# Substitutions in a minibinder against the Pantoea toxin CcdB

The target was the toxin CcdB from Pantoea.

Target sequence: MQFDVFSHKNSNPYPLLIEVQSDIIDLPGRRVMVPLVHHESFSEKVSNDLCPEIRINNETYRAVIYAIGTVPERFLTEVVGDVSHHGNEIKDALYRMIWGF

Starting binder sequence: SMDRLYELLARFDEQFDRTEARIEAGDREGARRELEKLKAIWREVLAELLKYPPSNLDPDFSEEEIEEIDRLREEKIFAFLDIISAVMQLN

Predicted structure:
């Protein structure tokens, strides 16, 4: 479901992934994902406008919008959260990346 | 294979240079026209990049491919945003 957060046991440096694909889009066997990194592991040089801060269970992550990619569905095994309350920030960052404003 | 991506990036780089030339000439209208062409190529680049997973998530891709893709993602998004800013700041 859009804005579900998945864990991935081999995802280093990306411990978590956000599903950003709309629930009405059918992409067989794959899902469009944006990776999360722990905030403390991420470069301060990158703007929050492009890589927004995401809070999950009292931890702060950065959504690495420009690392957006498709992941085989079989690697998405455990939903560990939902970040729909960050939905507008994620959409704005995606719009900035795609359309340049 | 990354052939399609490199074809699109060559088109992007060529159009990027054309847009920069209009900026250096102080040609506000020309820079905006060339920027619109660059934006269209950028969306093709993004669509192609979307086929590649975030790091180490798909064994169908080598580590070398994923490292190169990660480098290109970062380099090109910042170049794109920087040139947009430069065009919008022309008098």
């Amino acid at each position: 479901m859009q804005f579900d957060v998945f864990s991935h046991k081999n995802s280093n440096p990306y411990p978590l992934l956000i599903e950003v694909q709309s629930d009405i889009i059918d992409l067989p066997g794959r899902r469009v994902m944006v990776p999360l990194v722990h905030h403390e592991s991420f470069s301060e040089k990158v703007s929050n406008d492009l890589c927004p801060e995401i809070r999950i269970n009292n931890e702060t992550y950065r959504a690495v919008i420009y690392a957006i990619g498709t992941v085989p569905e079989r690697f998405l095994t455990e939903v560990v959260g939902d970040v729909s309350h960050h939905g507008n920030e994620i959409k704005d960052a995606l719009y900035r990346m795609i359309w340049g404003f | 294979s990354m052939d399609r991506l490199y074809e699109l990036l060559a088109r992007f780089d060529e159009q990027f240079d054309r847009t920069e030339a209009r900026i250096e000439a102080g040609d506000r209208e020309g820079a905006r026209r060339e920027l619109e062409k660059l934006k269209a190529i950028w969306r093709e680049v993004l669509a192609e990049l979307l086929k590649y997973p975030p790091s180490n998530l798909d064994p169908d891709f080598s580590e070398e491919e994923i490292e190169e893709i990660d480098r290109l993602r970062e380099e090109k998004i910042f170049a794109f945003l920087d040139i947009i800013s430069a065009v919008m700041q022309l008098n």

All complexes described here were modelled, and the outcomes drawn from them are predictions rather than measurements.

Trial 1. The binder substitution I84V, in helix 3, scored above the starting design and became the incumbent. Valine, one carbon smaller than isoleucine, still rested against target G100. Nearby, binder F80 gained contact with target W99 and binder L81 with target G100, suggesting that the shorter side chain let the helix settle against the target's C-terminus.

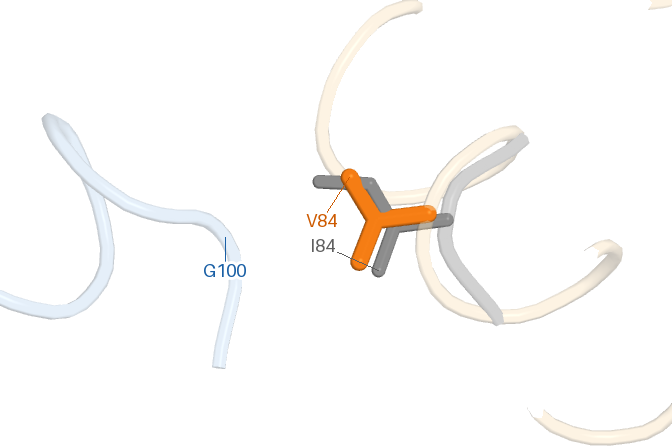
I84V beside target G100, with the old side chain in gray, the new one in orange and the target in blue. Each close-up shows one of several predicted models, with close polar atoms joined by dashes; the text counts only contacts that most of the models share.

Trial 2. D82E, in helix 3, was predicted to be tolerated but brought no gain, so it was not kept. Neither acidic side chain touched the target consistently. A backbone hydrogen bond from binder K51 to target T70 disappeared at no evident cost.

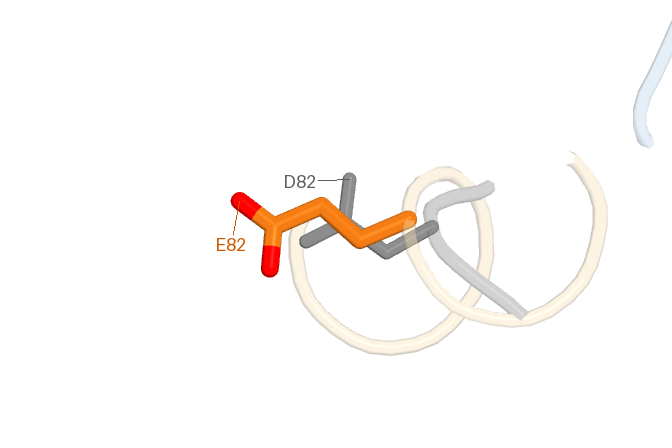
D82E, with no target residue near enough to be drawn.

Trial 3. R73A, in helix 3, was predicted to be severely damaging. The arginine had lain against target Y66 and A67 and hydrogen-bonded to the backbone of target I68. The variant could not be placed reliably on the target, probably because alanine has neither the reach nor the side-chain donors to engage that loop.

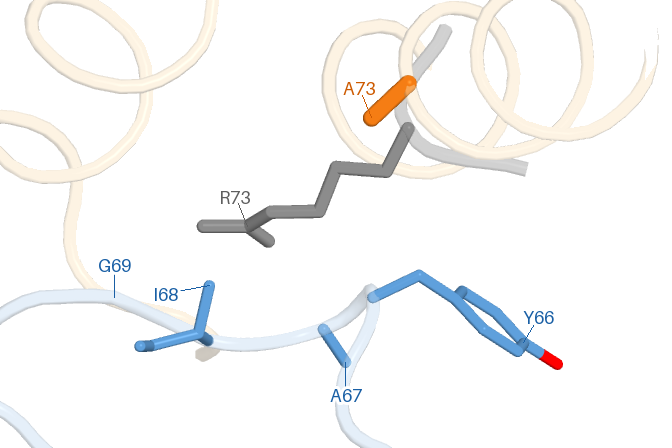
R73A, overlaid on the incumbent's pose, with target Y66, A67, I68 and G69.

Trial 4. L81R, in helix 3, scored level with the incumbent and was not adopted. Leucine had touched target L50, R96 and G100, whereas arginine hydrogen-bonded to target S47, formed a salt bridge with target D49 and met target F101. Binder I77 and F80 also reached F101, but the binder lost the links from its K51, F80 and V84 to target T70, W99 and G100, respectively. The gains and losses apparently cancelled.

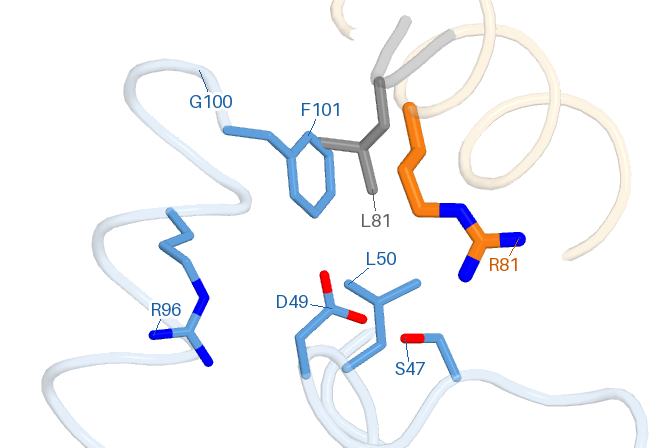
L81R among target S47, D49, L50, R96, G100 and F101.

Trial 5. For D58R, in the loop between helices 2 and 3, the predicted effect was strongly negative. Aspartate had formed a salt bridge with target R30 and leaned on target P72. Reversing the charge likely turned that attraction into repulsion, although the variant's placement was too uncertain to show new contacts.

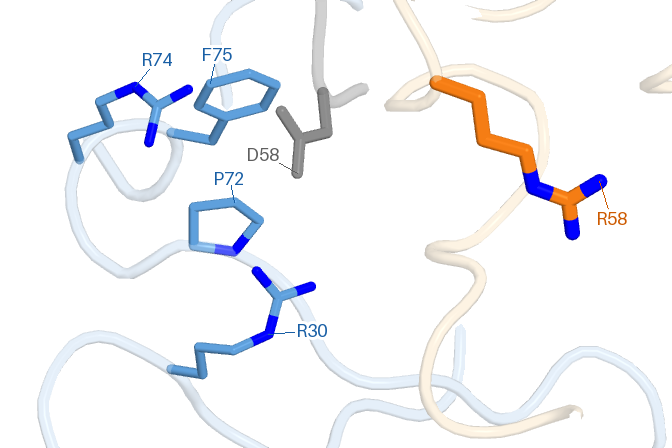
D58R with target R30, P72, R74 and F75.

Trial 6. With P59V, in the same loop, the modelled interaction got weaker. Proline had sat against the ring of target F75, while valine found no lasting partner, and binder D58 lost its contact with target P72. The rigid proline may both supply a nonpolar surface and hold its neighbor in place.

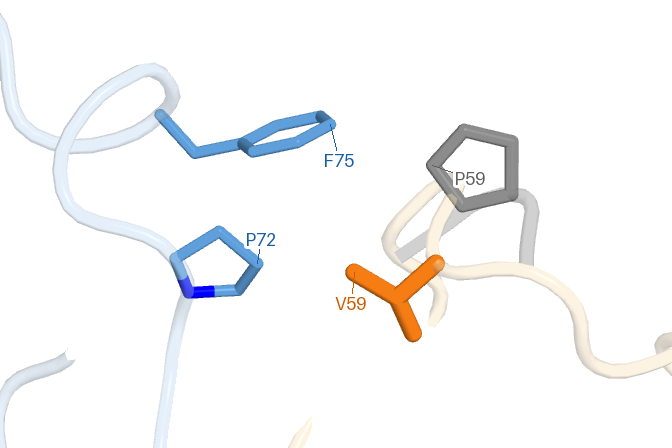
P59V with target P72 and F75.

Trial 7. The loop substitution N56P was predicted to be advantageous and joined I84V in the incumbent. Asparagine had made no consistent contact, and proline only grazed target N12. Binder F78 gained contact with target Y66, while binder S55 left target Y14 and binder K51 lost its backbone hydrogen bond to target T70. These mixed changes did not clearly explain the gain, which may have come from a stiffer loop.

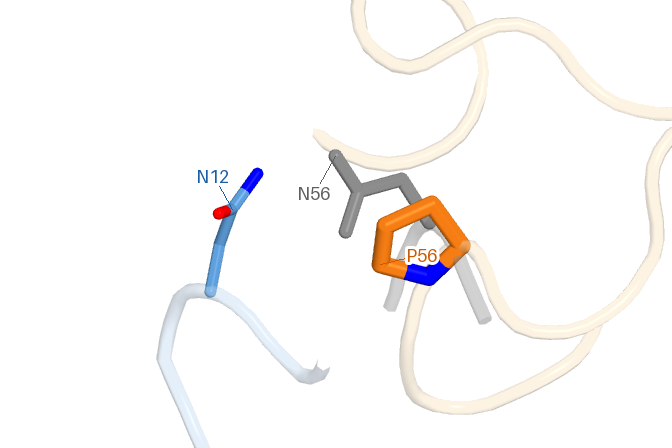
N56P beside target N12.

Trial 8. A47V in helix 2 and M88R in helix 3 together scored far below the incumbent. Neither position engaged the target steadily before or after, and the one contact lost was between binder L50 and target G69. That hardly accounted for so large a drop, and this trial could not assign it to either substitution.

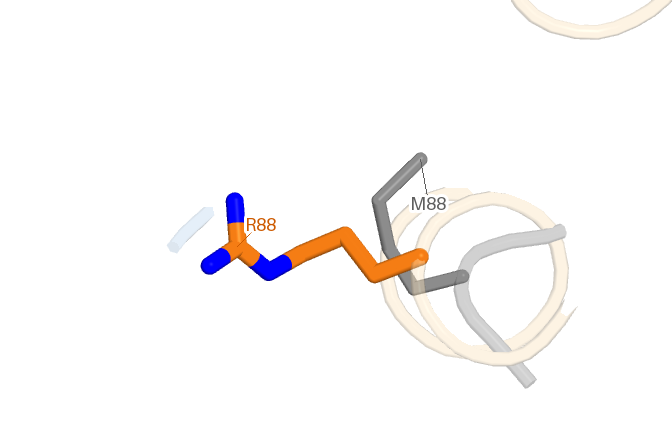
M88R, with no target residue within drawing range.

Trial 9. M88R alone was predicted to destabilize the complex greatly, so A47V was not needed for a large loss. Where methionine had had no regular partner, arginine here hydrogen-bonded to the backbone of target G100. The contacts left the loss unexplained, and showed that an added hydrogen bond need not improve a design.

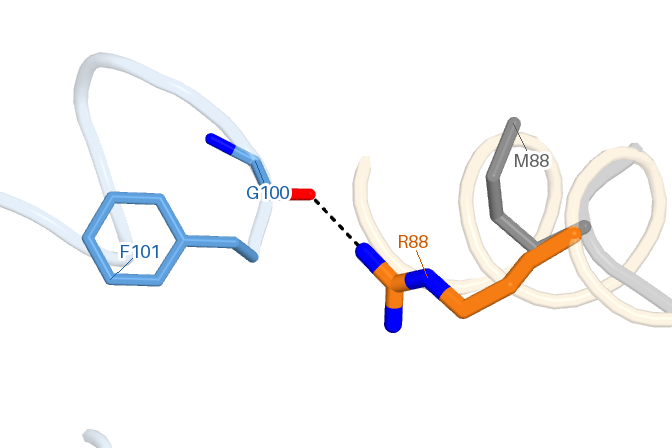
M88R with target G100 and F101.

Trial 10. E63Y, in helix 3, made the modelled interaction much weaker. Glutamate had held no persistent contact with the target, yet the tyrosine variant had no dependable binding position. No direct contact explained this, though trading a charged, helix-favoring residue for an aromatic one may have disturbed the binder near its loop.

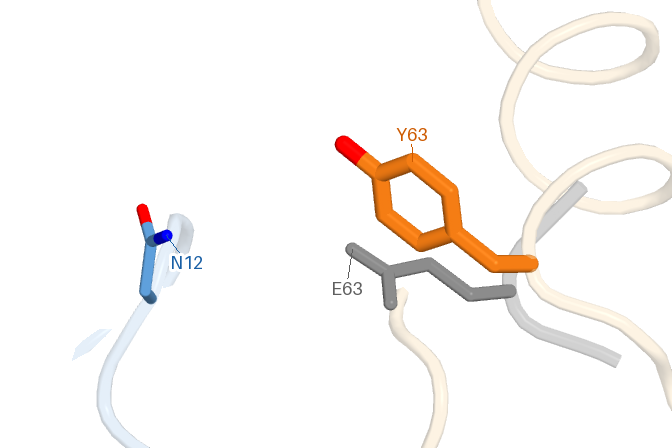
E63Y with target N12.

Trial 11. I77V and M88R, both in helix 3, had a positive predicted effect and were carried forward together. Valine kept isoleucine's contacts with target Y66 and M97 but gave up target L50, and arginine again hydrogen-bonded to the backbone of target G100. Only I77V separated this variant from that of trial 9, so it made the difference when R88 was present. The smaller side chain may have let the helix seat differently, but it was not tested with binder M88.

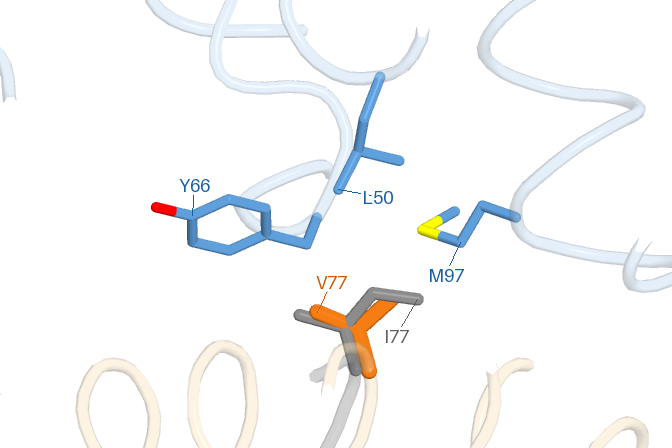
I77V with target L50, Y66 and M97.

Trial 12. The helix 3 pair R73T and F78I was predicted to be highly damaging. Binder R73 had engaged target Y66, A67 and the I68 backbone, while binder F78 had covered target V46, L50 and Y66. No trustworthy arrangement of the complex emerged. Both replacements are smaller and branch near the backbone, so lost reach was a plausible cause, but their shares could not be separated.

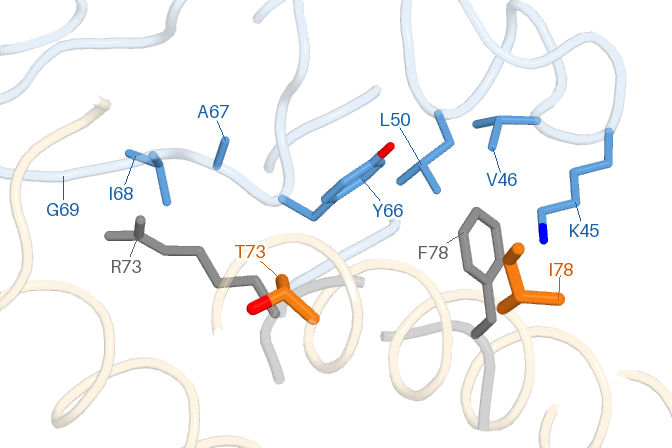
R73T and F78I with target residues including V46, L50, Y66, A67 and I68.

Trial 13. Combining K51L in helix 2 with L57F in the loop gave a design that scored far below the incumbent. Binder position 51 only brushed target R30 and T70 with either side chain. Binder L57 had nestled among target H8, V71 and F75, whereas phenylalanine lay against target N10 instead. The ring may have fitted the leucine's site poorly, though K51L could also have contributed.

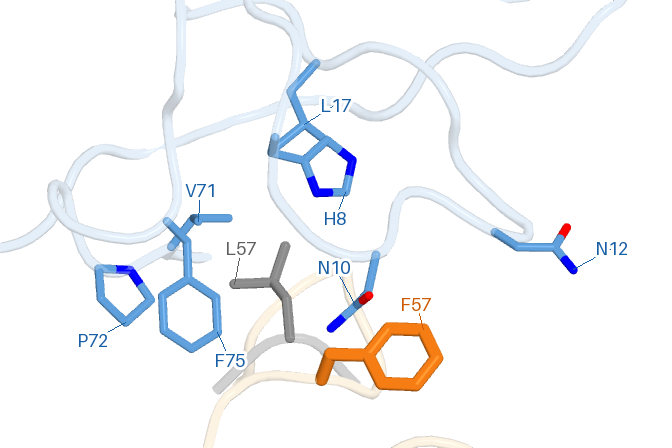
L57F with target residues including H8, N10, V71 and F75.

Trial 14. L57D in the loop and R73Q in helix 3 had a strongly negative predicted effect. The binder shifted on the target, and aspartate hydrogen-bonded to target H8 and touched target N10, abandoning target V71 and F75. Glutamine stayed against target Y66 and A67 and bonded to the backbones of target Y66 and I68. Lost nonpolar contact at binder position 57, lost charge at 73, or both may have been responsible.

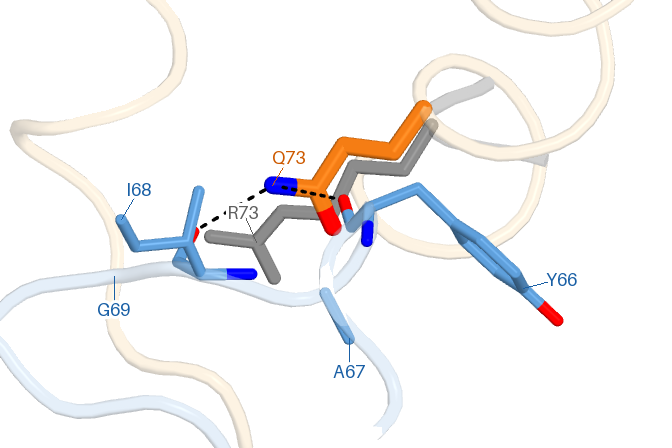
R73Q with target Y66, A67, I68 and G69.

Trial 15. S55H, in the loop, was predicted to be neutral, and the incumbent stood. Serine had skimmed target H8, N12 and Y14, while histidine made fuller contact with H8 and Y14. Extra contact in this area evidently added little.

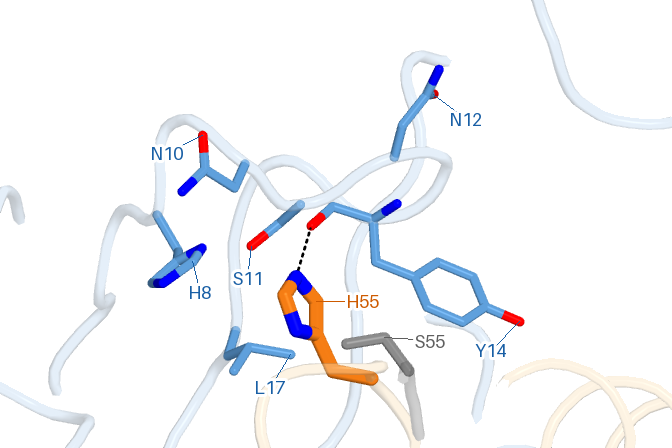
S55H with target residues including H8, N12 and Y14.

Trial 16. The loop substitution P54F was predicted to destabilize the complex sharply. Proline had fitted against target P35, G69 and V71. Phenylalanine kept these and added target Y14, L17, A67 and I68, but binder L50 lost its backbone-to-backbone hydrogen bond with target T70, and binder D58 parted from target P72. The bulkier residue, lacking proline's backbone constraint, probably displaced the neighboring segments.

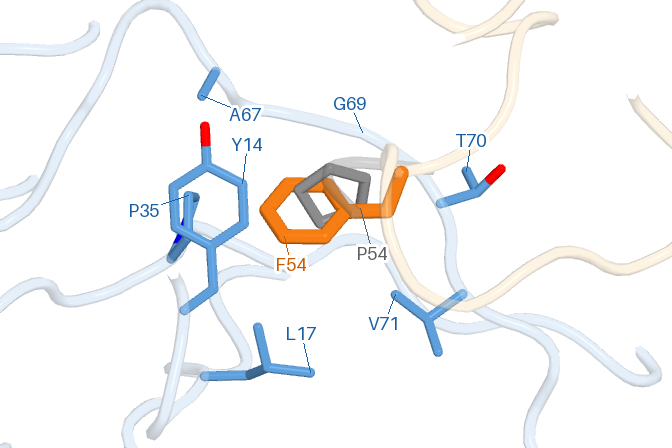
P54F with target residues including Y14, L17, P35, G69, T70 and V71.

Trial 17. R88S, in helix 3, left the modelled interaction about as strong as before, so arginine was retained. Serine lost the hydrogen bond to the backbone of target G100 and formed nothing steady in its place. That bond therefore seemed dispensable, consistent with I77V having driven the gain in trial 11.

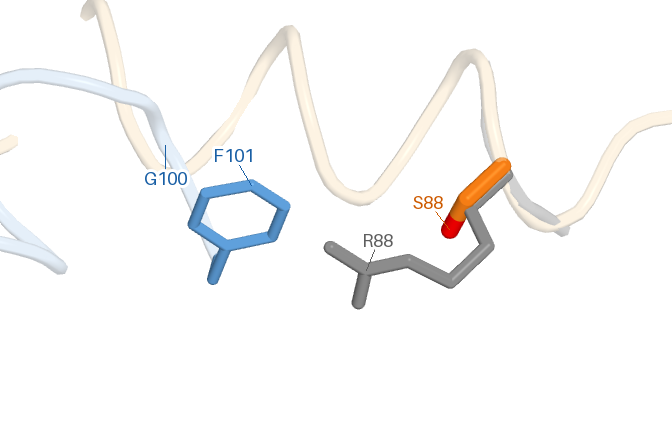
R88S with target G100 and F101.

Trial 18. Y52W, in the loop, scored below the incumbent. Both aromatic side chains made only glancing contact with target I68, G69 and T70. Binder P54 gained contact with target Y14 and binder D58 with target F75, so the contacts offered no clear reason for the decline.

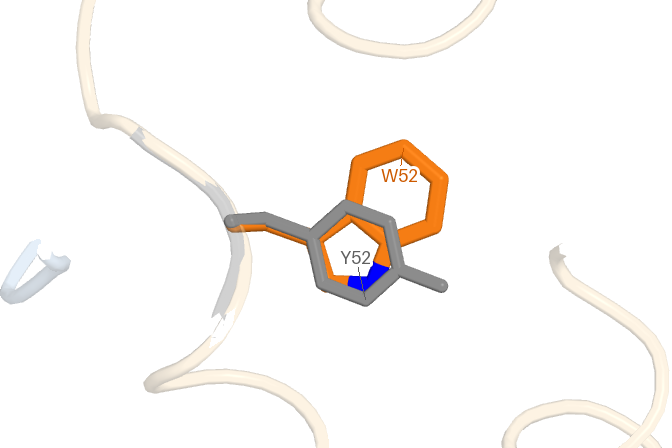
Y52W, with no target residue close enough to appear.

The best design overall came from trial 11 and carried N56P, I77V, I84V and M88R. It scored far above the starting design, and its interface was modelled with confidence.

Final binder sequence: SMDRLYELLARFDEQFDRTEARIEAGDREGARRELEKLKAIWREVLAELLKYPPSPLDPDFSEEEIEEIDRLREEKVFAFLDIVSAVRQLN

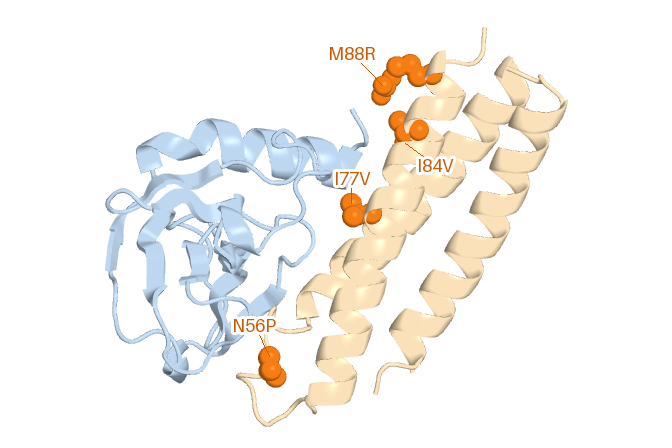
The final complex, with the target in pale blue, the binder in pale orange and side chains that differ from the start as orange spheres.

Against CcdB, the predictions favor a largely nonpolar interface secured by a few polar contacts. In the binder's loop, they favor proline at 54 and 59, leucine at 57 against target V71 and F75, and aspartate at 58 opposite target R30. Proline also suits position 56, despite its minimal contact. In helix 3, they favor arginine at 73 reaching the backbone of target I68, and compact valines at 77 and 84, with V77 tested only alongside a substitution at 88.

Binder F78 lay against target V46, L50 and Y66, but was never changed alone. Binder W42, R43, L46 and F80 met the target's C-terminal stretch from M97 to G100, and binder L50 paired its backbone with target T70. These five were never varied, so their side-chain preferences remain open. Binder positions 55, 81 and 82 accepted the substitutions tried, without benefit.

The predictions argue against truncating binder R73, reversing the charge at 58, putting valine at 59, placing bulkier aromatics at 52, 54, 63 or possibly 57, and introducing R88 while isoleucine remains at 77. Modest trimming of side chains and an added loop proline fared better than substitutions that simply touched more of the target.